User: The target is a glycosyl hydrolase family 32 N-terminal domain-containing protein from Candidatus Pacearchaeota, possibly just one domain of it.

Target sequence: MWVSNAGQDGFSTQNTDCELYISEDGVKWKRKAKLNFDKDFLVWHLEVREKNNKYFMLFSGRRKMGENGLSLYCAKSKDGINWEINEETLIQNSEIFPLIYKPSFIFHEGKIKIWYSTMSNTKEWKNWYTERPLDVFN

Starting minibinder, 82 residues: GERRRANAVVLPIPLVDPDTGETYVRLDLDIFAGGNEYFITTTAPFPVDPDDLRPRVVVPIEVSDDEFEFDFREILRRVRRR

Here is the predicted structure of the unmutated complex.
Amino acid sequence: MWVSNAGQDGFSTQNTDCELYISEDGVKWKRKAKLNFDKDFLVWHLEVREKNNKYFMLFSGRRKMGENGLSLYCAKSKDGINWEINEETLIQNSEIFPLIYKPSFIFHEGKIKIWYSTMSNTKEWKNWYTERPLDVFN
Amino acid sequence: GERRRANAVVLPIPLVDPDTGETYVRLDLDIFAGGNEYFITTTAPFPVDPDDLRPRVVVPIEVSDDEFEFDFREILRRVRRR
């Protein structure tokens, strides 16, 4: 179970601590580790899936320097703790949709099916669907 | 650390696959405990009946400095009408 800890500031935070919790019984979840990312990103909403003993993340976030708003990114890991971020956006924000939130995904054949939400520049909330090939994690 | 009772506010979000017409559920958990806000999101790996989903549930959980106590299967049961 991968968790975004926004601390006391919650949605106002400029930093999150992403954490891994494990359970033997599916009821008691104990913190195992703080996640490590190989690049200096704000990692906000995240979802992790396992495939073939590897871990794959979609996240809403941004580079901590020189980026505005929130876009979708992907990352991969061999252990679920140490993550390699792909610096290229999976789904790039825009002036109309400056905030991209809450990715969900499933594996389907040679691709991922992705759902995500946007907050527009007029504060309208919309939900979207798209697909990407698995090589986006490369 | 000290165990605290908290409420997980759970939003079950229907995710419609336009290719198959199947609906998956995303569980958005928002938890306030020990002065922190935690975001937990997961998507069930199987389709559900979207008419069977409640719009929002509150699930009592236990939290300490390094532990959560809750069961995603119980949460899935609570977000369903049946």
């Amino acid at each position: 179970m991968w968790v975004s800890n926004a601390g006391q500031d919650g949605f106002s935070t400029q930093n999150t601590d992403c954490e891994l919790y494990i359970s033997e019984d599916g009821v008691k979840w104990k913190r195992k580790a703080k996640l490590n990312f190989d690049k200096d990103f704000l990692v906000w909403h995240l979802e992790v899936r396992e495939k073939n003993n590897k871990y794959f993340m979609l996240f809403s976030g941004r580079r901590k320097m020189g980026e505005n708003g929130l876009s979708l990114y992907c990352a991969k890991s061999k252990d679920g703790i140490n993550w390699e971020i792909n610096e290229e956006t999976l789904i790039q924000n825009s002036e109309i949709f400056p905030l991209i939130y809450k990715p969900s995904f499933i594996f389907h054949e040679g691709k991922i099916k992705i759902w995500y939400s946007t907050m527009s520049n007029t504060k309208e909330w919309k939900n979207w669907y798209t697909e990407r090939p698995l090589d986006v994690f490369n | 650390g000290e165990r605290r009772r908290a409420n997980a506010v759970v939003l079950p979000i229907p995710l419609v696959d336009p290719d198959t017409g199947e609906t998956y559920v995303r569980l958005d958990l928002d938890i306030f405990a020990g002065g922190n806000e935690y975001f937990i999101t997961t998507t069930a790996p199987f389709p559900v009946d979207p008419d069977d989903l409640r719009p929002r549930v509150v699930v009592p959980i236990e939290v300490s400095d390094d532990e959560f106590e809750f069961d995603f299967r119980e949460i899935l049961r609570r977000v369903r009408r049946r």

How does this design sit on the target?

Model: Every structure and binding outcome here is computed, and none is measured. Binder residues 37–39 pair backbone to backbone with the target strand spanning S4 to G7, while binder Y38 rests on target V3 and N5. Binder residues 66–70 pair with target V27, W29 and R31. There, binder F68 lies against target Y21, and binder F70 and F72 cover target M1 and W29. Elsewhere, binder L15 and Y24 meet target W115, and acidic side chains form salt bridges with target K30, K102 and K113.

User: Take that as the parent sequence. Binder F39 touches target S4 and A6, and binder E67 forms the bridge to target K30. Predict the direction in which F39→Y/E67→Q shifts affinity.

Model: Neither direction; predicted affinity is about unchanged. The tyrosine also reaches target W44, while the glutamine stays against target K30 without a salt bridge. That bridge may matter little, or the changes may cancel.

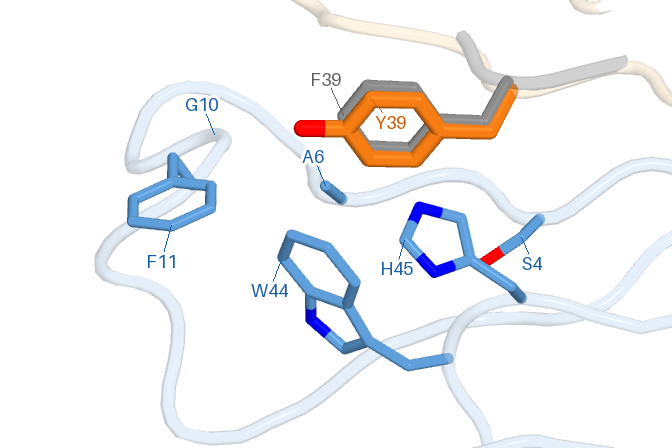
F39→Y, with the old side chain gray, the new one orange, and target residues including S4, A6 and W44 blue. Dashes in these pictures mark polar contacts in a single prediction; a bond that most other predictions lack is treated as absent in the text.

User: Binder R26 hydrogen-bonds to target S104 and the K102 backbone, and binder E67 pairs with target K30. How would R26→H/E67→R fare against the parent sequence?

Model: Likely on par with it. The histidine keeps the bond to target S104 but leaves K102. The arginine sits against the like-charged target K30, again suggesting that this salt bridge is dispensable.

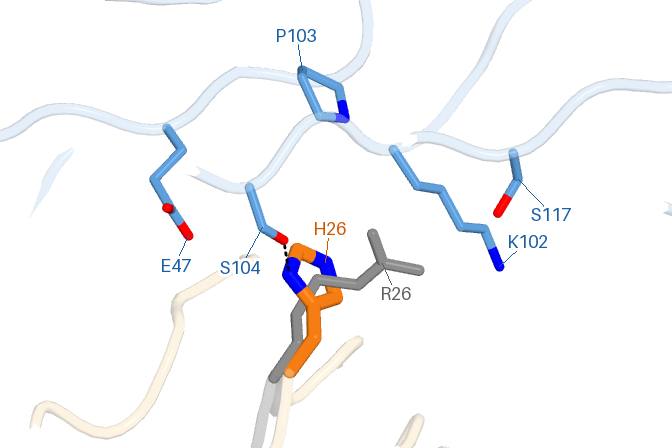
R26→H near target K102, P103 and S104.

User: Binder L15 leans on target W115, and binder F68 on target Y21. Could L15→A/F68→L give a tighter predicted hold?

Model: No, the modelled hold stays similar. Both smaller residues keep those partners, and the leucine retains the backbone pairing with target W29. An aromatic ring seems optional at binder position 68.

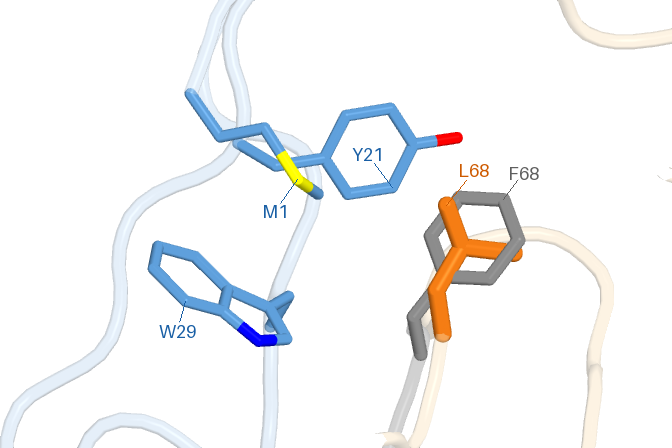
F68→L beside target M1, Y21 and W29.

User: Binder R26 bonds to target K102 and S104, while binder E37 pairs with the backbone of target A6 and G7. Is R26→Q/E37→N predicted to be deleterious?

Model: No, it is predicted to be advantageous, and this variant becomes the parent sequence. The glutamine bonds to the backbone of target K102 and P103. The asparagine keeps the pairing and adds a side-chain bond to the target G7 backbone, and binder G35 now pairs with target Q8. Longer strand pairing may help, as may removing a positive charge beside target K102, but neither swap is isolated.

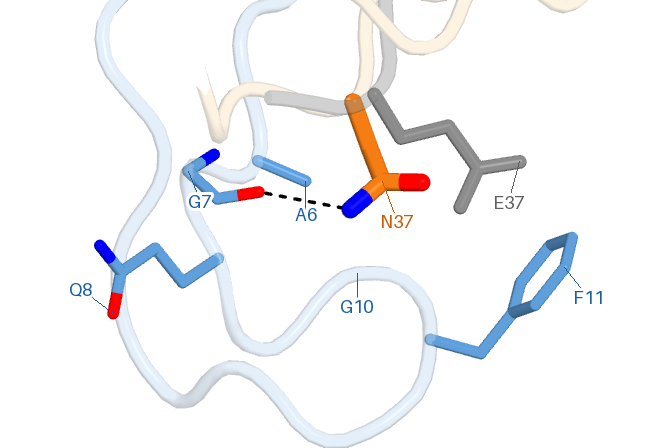
E37→N alongside target A6, G7, Q8 and G10.

User: Binder G35 pairs with target Q8, and binder F68 contacts target Y21 and W29. Which way does computed affinity move with G35→Y/F68→N?

Model: Sharply downward, by prediction. The tyrosine preserves the bond to target Q8, but the asparagine leaves target Y21 and W29 for R31, which loses its backbone-mediated bonds with binder D65 and D66. Losing a hydrophobic anchor plausibly lets the strand slip.

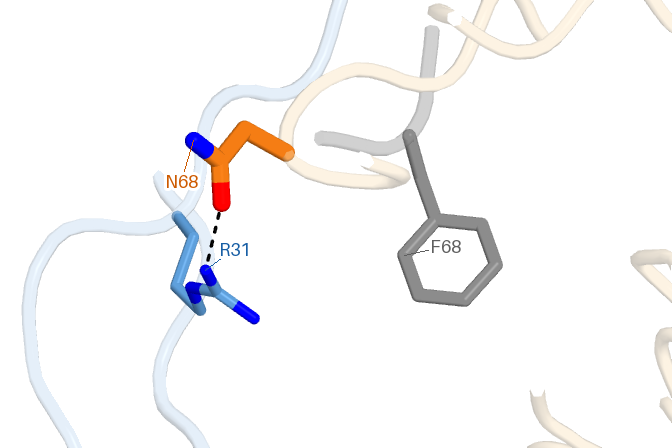
F68→N near target R31, with the old binder laid onto the new pose.

User: Binder P18 rests on target Y129, and binder F68 on target Y21. What is the expected outcome of P18→N/F68→D?

Model: Greatly diminished binding is expected. The asparagine finds no lasting partner. The aspartate forms a salt bridge with target R31, and binder F70 moves against target Y21. This looks like a similar slip, which the new bridge apparently cannot offset.

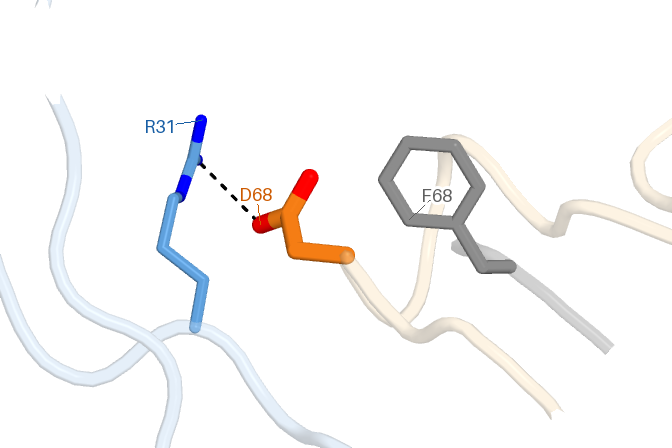
F68→D near target R31, with the old binder superimposed on the new pose.

User: Binder F70 covers target M1 and W29, and binder D71 touches target V27. Predict how F70→V/D71→R shifts affinity.

Model: Downward; predicted affinity drops. The arginine still touches target V27, and the valine keeps its backbone bonds but loses the side-chain contact with target M1 and W29. Valine is probably too short to cover that hydrophobic patch.

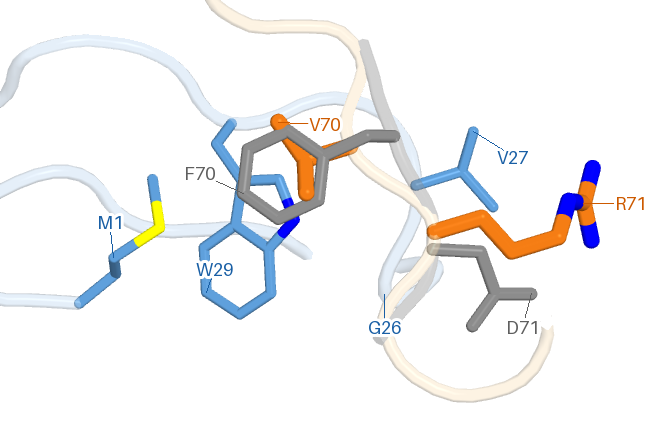
F70→V/D71→R with target M1, V27 and W29.

User: Binder P12 has no consistent target contact, and binder V16 bonds through its backbone to target W115. How would P12→A/V16→I fare?

Model: Likely level with the parent sequence, so neither swap is kept. The alanine stays out of contact and the isoleucine makes the same bond, as fits an interaction that uses only the binder's backbone.

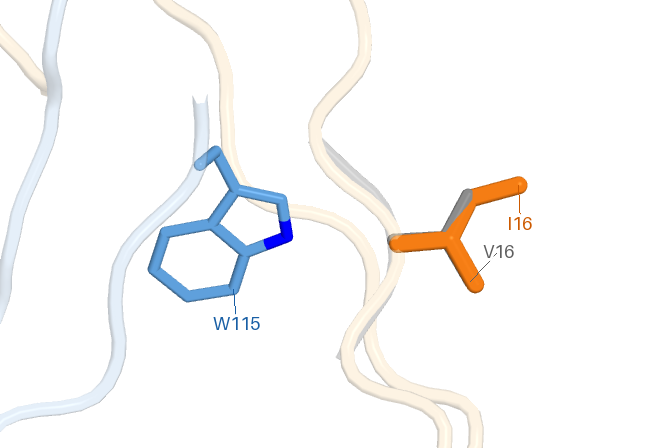
V16→I next to target W115.

User: Binder Q26 bonds to the backbone of target K102 and P103, and binder D66 pairs with target R31. Could Q26→D/D66→E tighten the modelled hold?

Model: No, a far looser hold is predicted. The variant cannot be placed reliably, so no contacts explain the loss. One possibility is that aspartate, unlike glutamine, arginine or histidine, cannot donate a side-chain hydrogen bond from binder position 26, though the other swap may contribute.

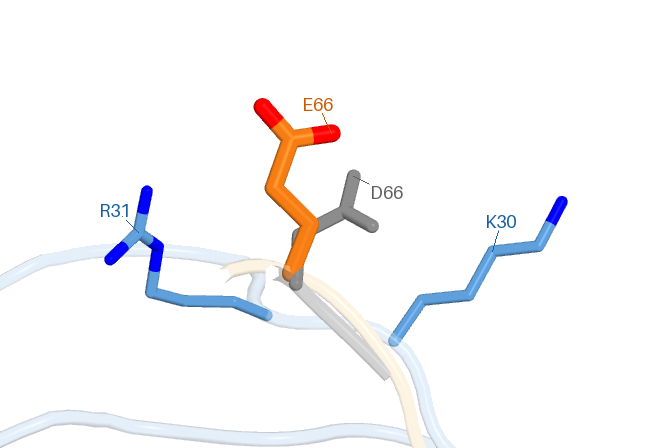
D66→E with target K30 and R31.

User: Binder D19 forms a salt bridge with target K113, and the binder N37 side chain bonds to the target G7 backbone. Is D19→F/N37→D expected to be deleterious?

Model: Yes, it is predicted to be deleterious. The phenylalanine trades the bridge for contact with target Y129. The aspartate loses the side-chain bond to target G7, and the pairing with target Q8 disappears. Either site could be responsible.

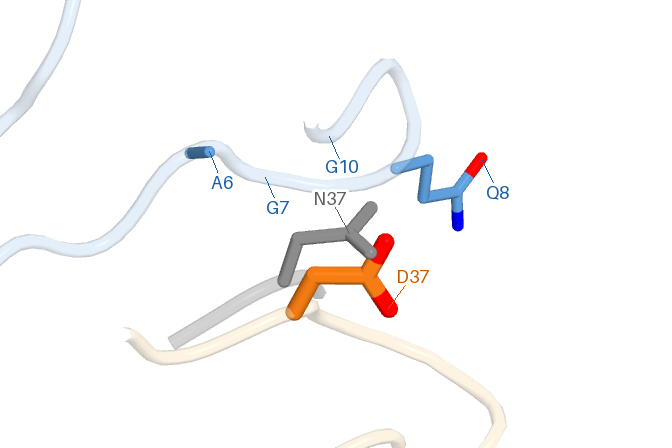
N37→D beside target A6, G7, Q8 and G10.

User: Binder L11 only grazes target K102, and binder F68 lies on target Y21. Which way does computed affinity move with L11→E/F68→L?

Model: Nowhere much; it is predicted to stay put. The glutamate gains a salt bridge to target K102 without evident benefit. Leucine again keeps the contacts with target Y21 and W29, suggesting that hydrophobic bulk suffices there.

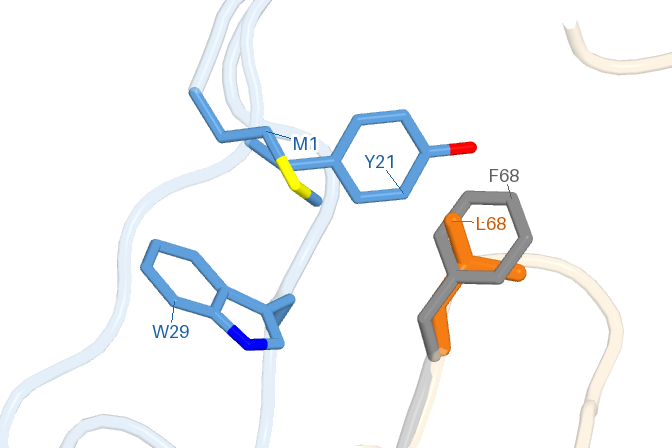
F68→L among target M1, Y21 and W29.

User: Binder Q26 bonds to target K102 and P103, and binder N37 to target A6 and G7. What is the expected outcome of Q26→R/N37→R?

Model: Diminished binding is expected. Binder R26 recovers its original contacts. Binder R37 reaches target F11 but lacks the side-chain bond to target G7, and the pairing with target Q8 is lost again. That pairing seems to favor asparagine, although the swaps' effects remain entangled.

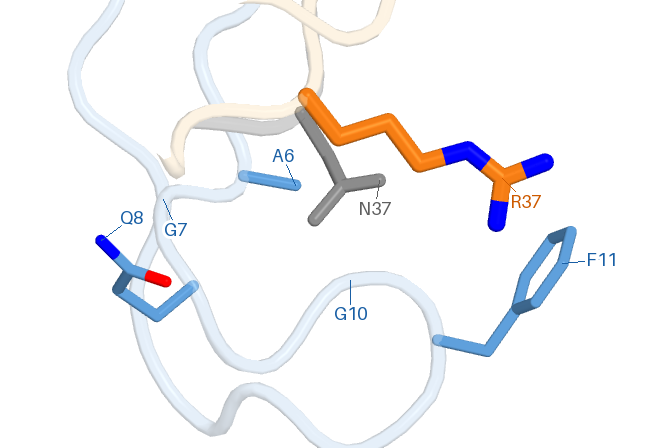
N37→R near target G7, Q8 and F11.

User: Binder F68 sits against target Y21, and binder D71 against target V27. Predict the shift in affinity with F68→H/D71→N.

Model: Downward; modelled affinity falls. Both contacts persist, and the histidine even adds a hydrogen bond to target Y21, so the contacts give no clear explanation. Histidine's polarity may be the cost, consistent with the other swaps at binder position 68.

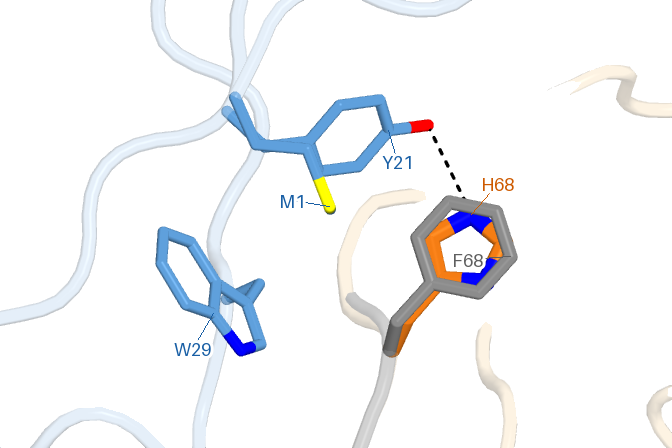
F68→H with target M1, Y21 and W29.

User: Binder Y38 lies across target V3 and N5, and binder D71 touches target V27. How would Y38→L/D71→P fare against the parent sequence?

Model: Likely far worse, and no trustworthy bound arrangement emerges. Leucine may cover the surface less well than a flat ring, or proline may distort the backbone beside binder F70. This variant cannot distinguish the two.

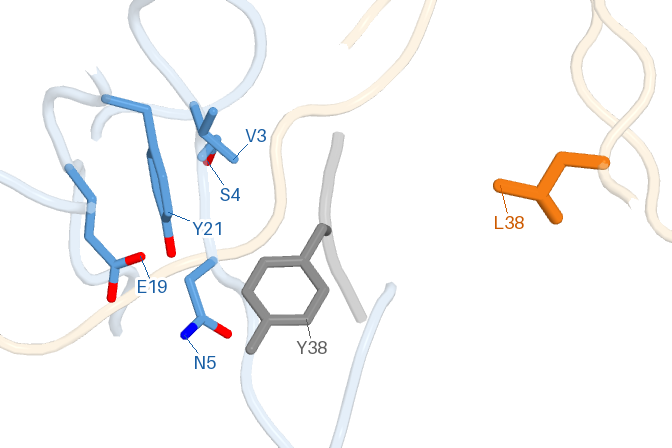
Y38→L near target V3 and N5, with the variant laid onto the earlier design's pose.

User: Binder V16 bonds to target W115, and binder F39 now touches target S4, A6, F11 and W44. Could V16→I/F39→I give a tighter predicted hold?

Model: Yes, a tighter hold is predicted, and this variant becomes the parent sequence. Both positions keep their backbone bonds. Binder I39 confines its side-chain contact to target W44, and binder Y24 settles back against target I106 and W115. Since V16→I makes little difference alongside P12→A, F39→I is the likelier contributor, perhaps because beta-branched isoleucine suits a strand.

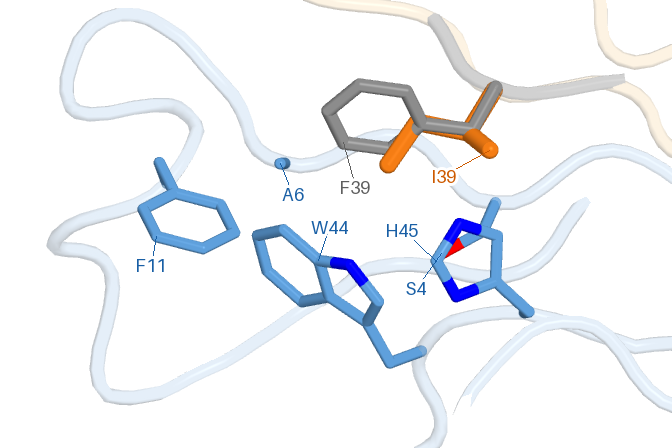
F39→I beside target S4, A6, F11 and W44.

User: Binder D30 has no stable target partner, and binder E67 forms a salt bridge with target K30. Is D30→Y/E67→D predicted to be deleterious?

Model: Yes, weaker binding is predicted. The aspartate keeps the bridge, and the tyrosine gains contacts with target F11 and H45. However, binder Y24 comes away from target I106 and W115. A small shift across the interface might be the cost, but the local contacts do not explain it.

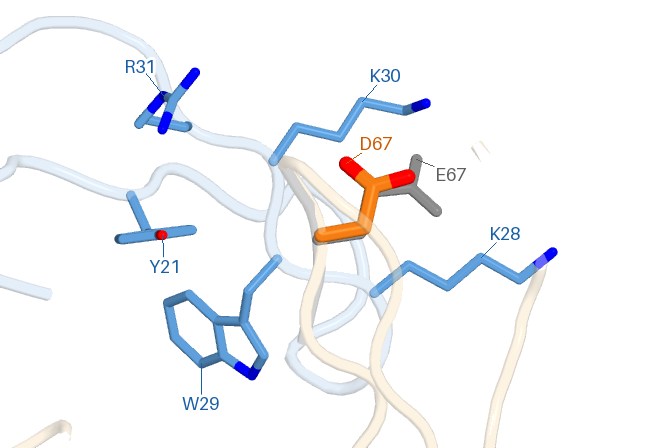
E67→D near target K28, K30 and R31.

User: Binder Y38 rests on target V3 and N5, and binder E69 on target V27. Which way does computed affinity move with Y38→R/E69→Q?

Model: Steeply downward in the prediction. The arginine keeps the old contacts, adds a salt bridge to target E19 and bonds to target Y21, but it approaches the positive target R31. Binder N37 loses bonds to target G7 and Q8, and binder Q69 only brushes target V27 and K28. Repulsion and frayed strand pairing plausibly outweigh the gains.

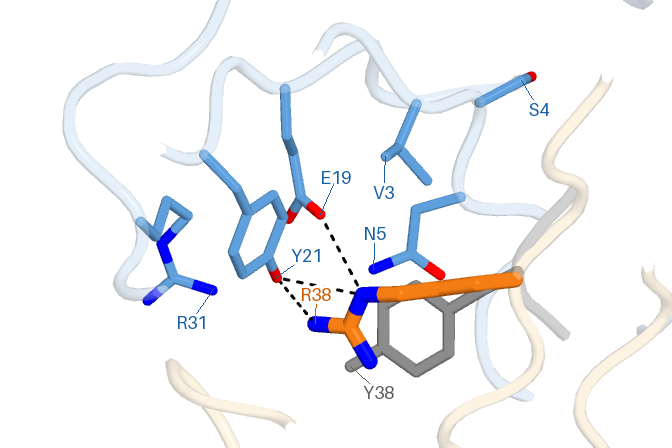
Y38→R among target V3, N5, E19, Y21 and R31.

User: Which design comes out best, and what does this target want from a binder?

Model: The best carries V16→I/R26→Q/E37→N/F39→I. It is predicted to bind far better than the starting design, with a confidently modelled interface.

Final sequence: GERRRANAVVLPIPLIDPDTGETYVQLDLDIFAGGNNYIITTTAPFPVDPDDLRPRVVVPIEVSDDEFEFDFREILRRVRRR

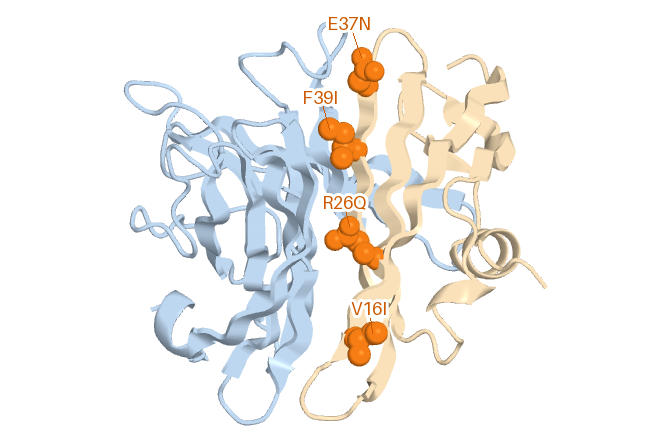
The final complex, with the target pale blue, the binder pale orange, and side chains that differ from the start as orange spheres.

The predictions favor backbone pairing along target S4 to Q8 and V27 to R31, supported by hydrophobic side chains. Because the swaps come in pairs, preferences at single positions are inferences.

Along the first stretch, the favored binder residues are asparagine at 37 to bond with the target backbone, tyrosine at 38 over target V3 and N5, and isoleucine at 39 against target W44. Along the second, they are phenylalanine or leucine at 68 against target Y21, and a large hydrophobic residue at 70, which covers target M1 and W29 together with binder F72. A neutral hydrogen-bond donor such as glutamine appears to suit binder position 26. The best design also retains the packing around target W115 and the acidic partners for target K113.

The predictions disfavor polar or charged residues at binder position 68, a small residue at 70, charge at 37, arginine at 38, aspartate at 26, and the combination of leucine at 38 with proline at 71. Extra salt bridges show no clear benefit and seem a poor trade for strand pairing or hydrophobic cover.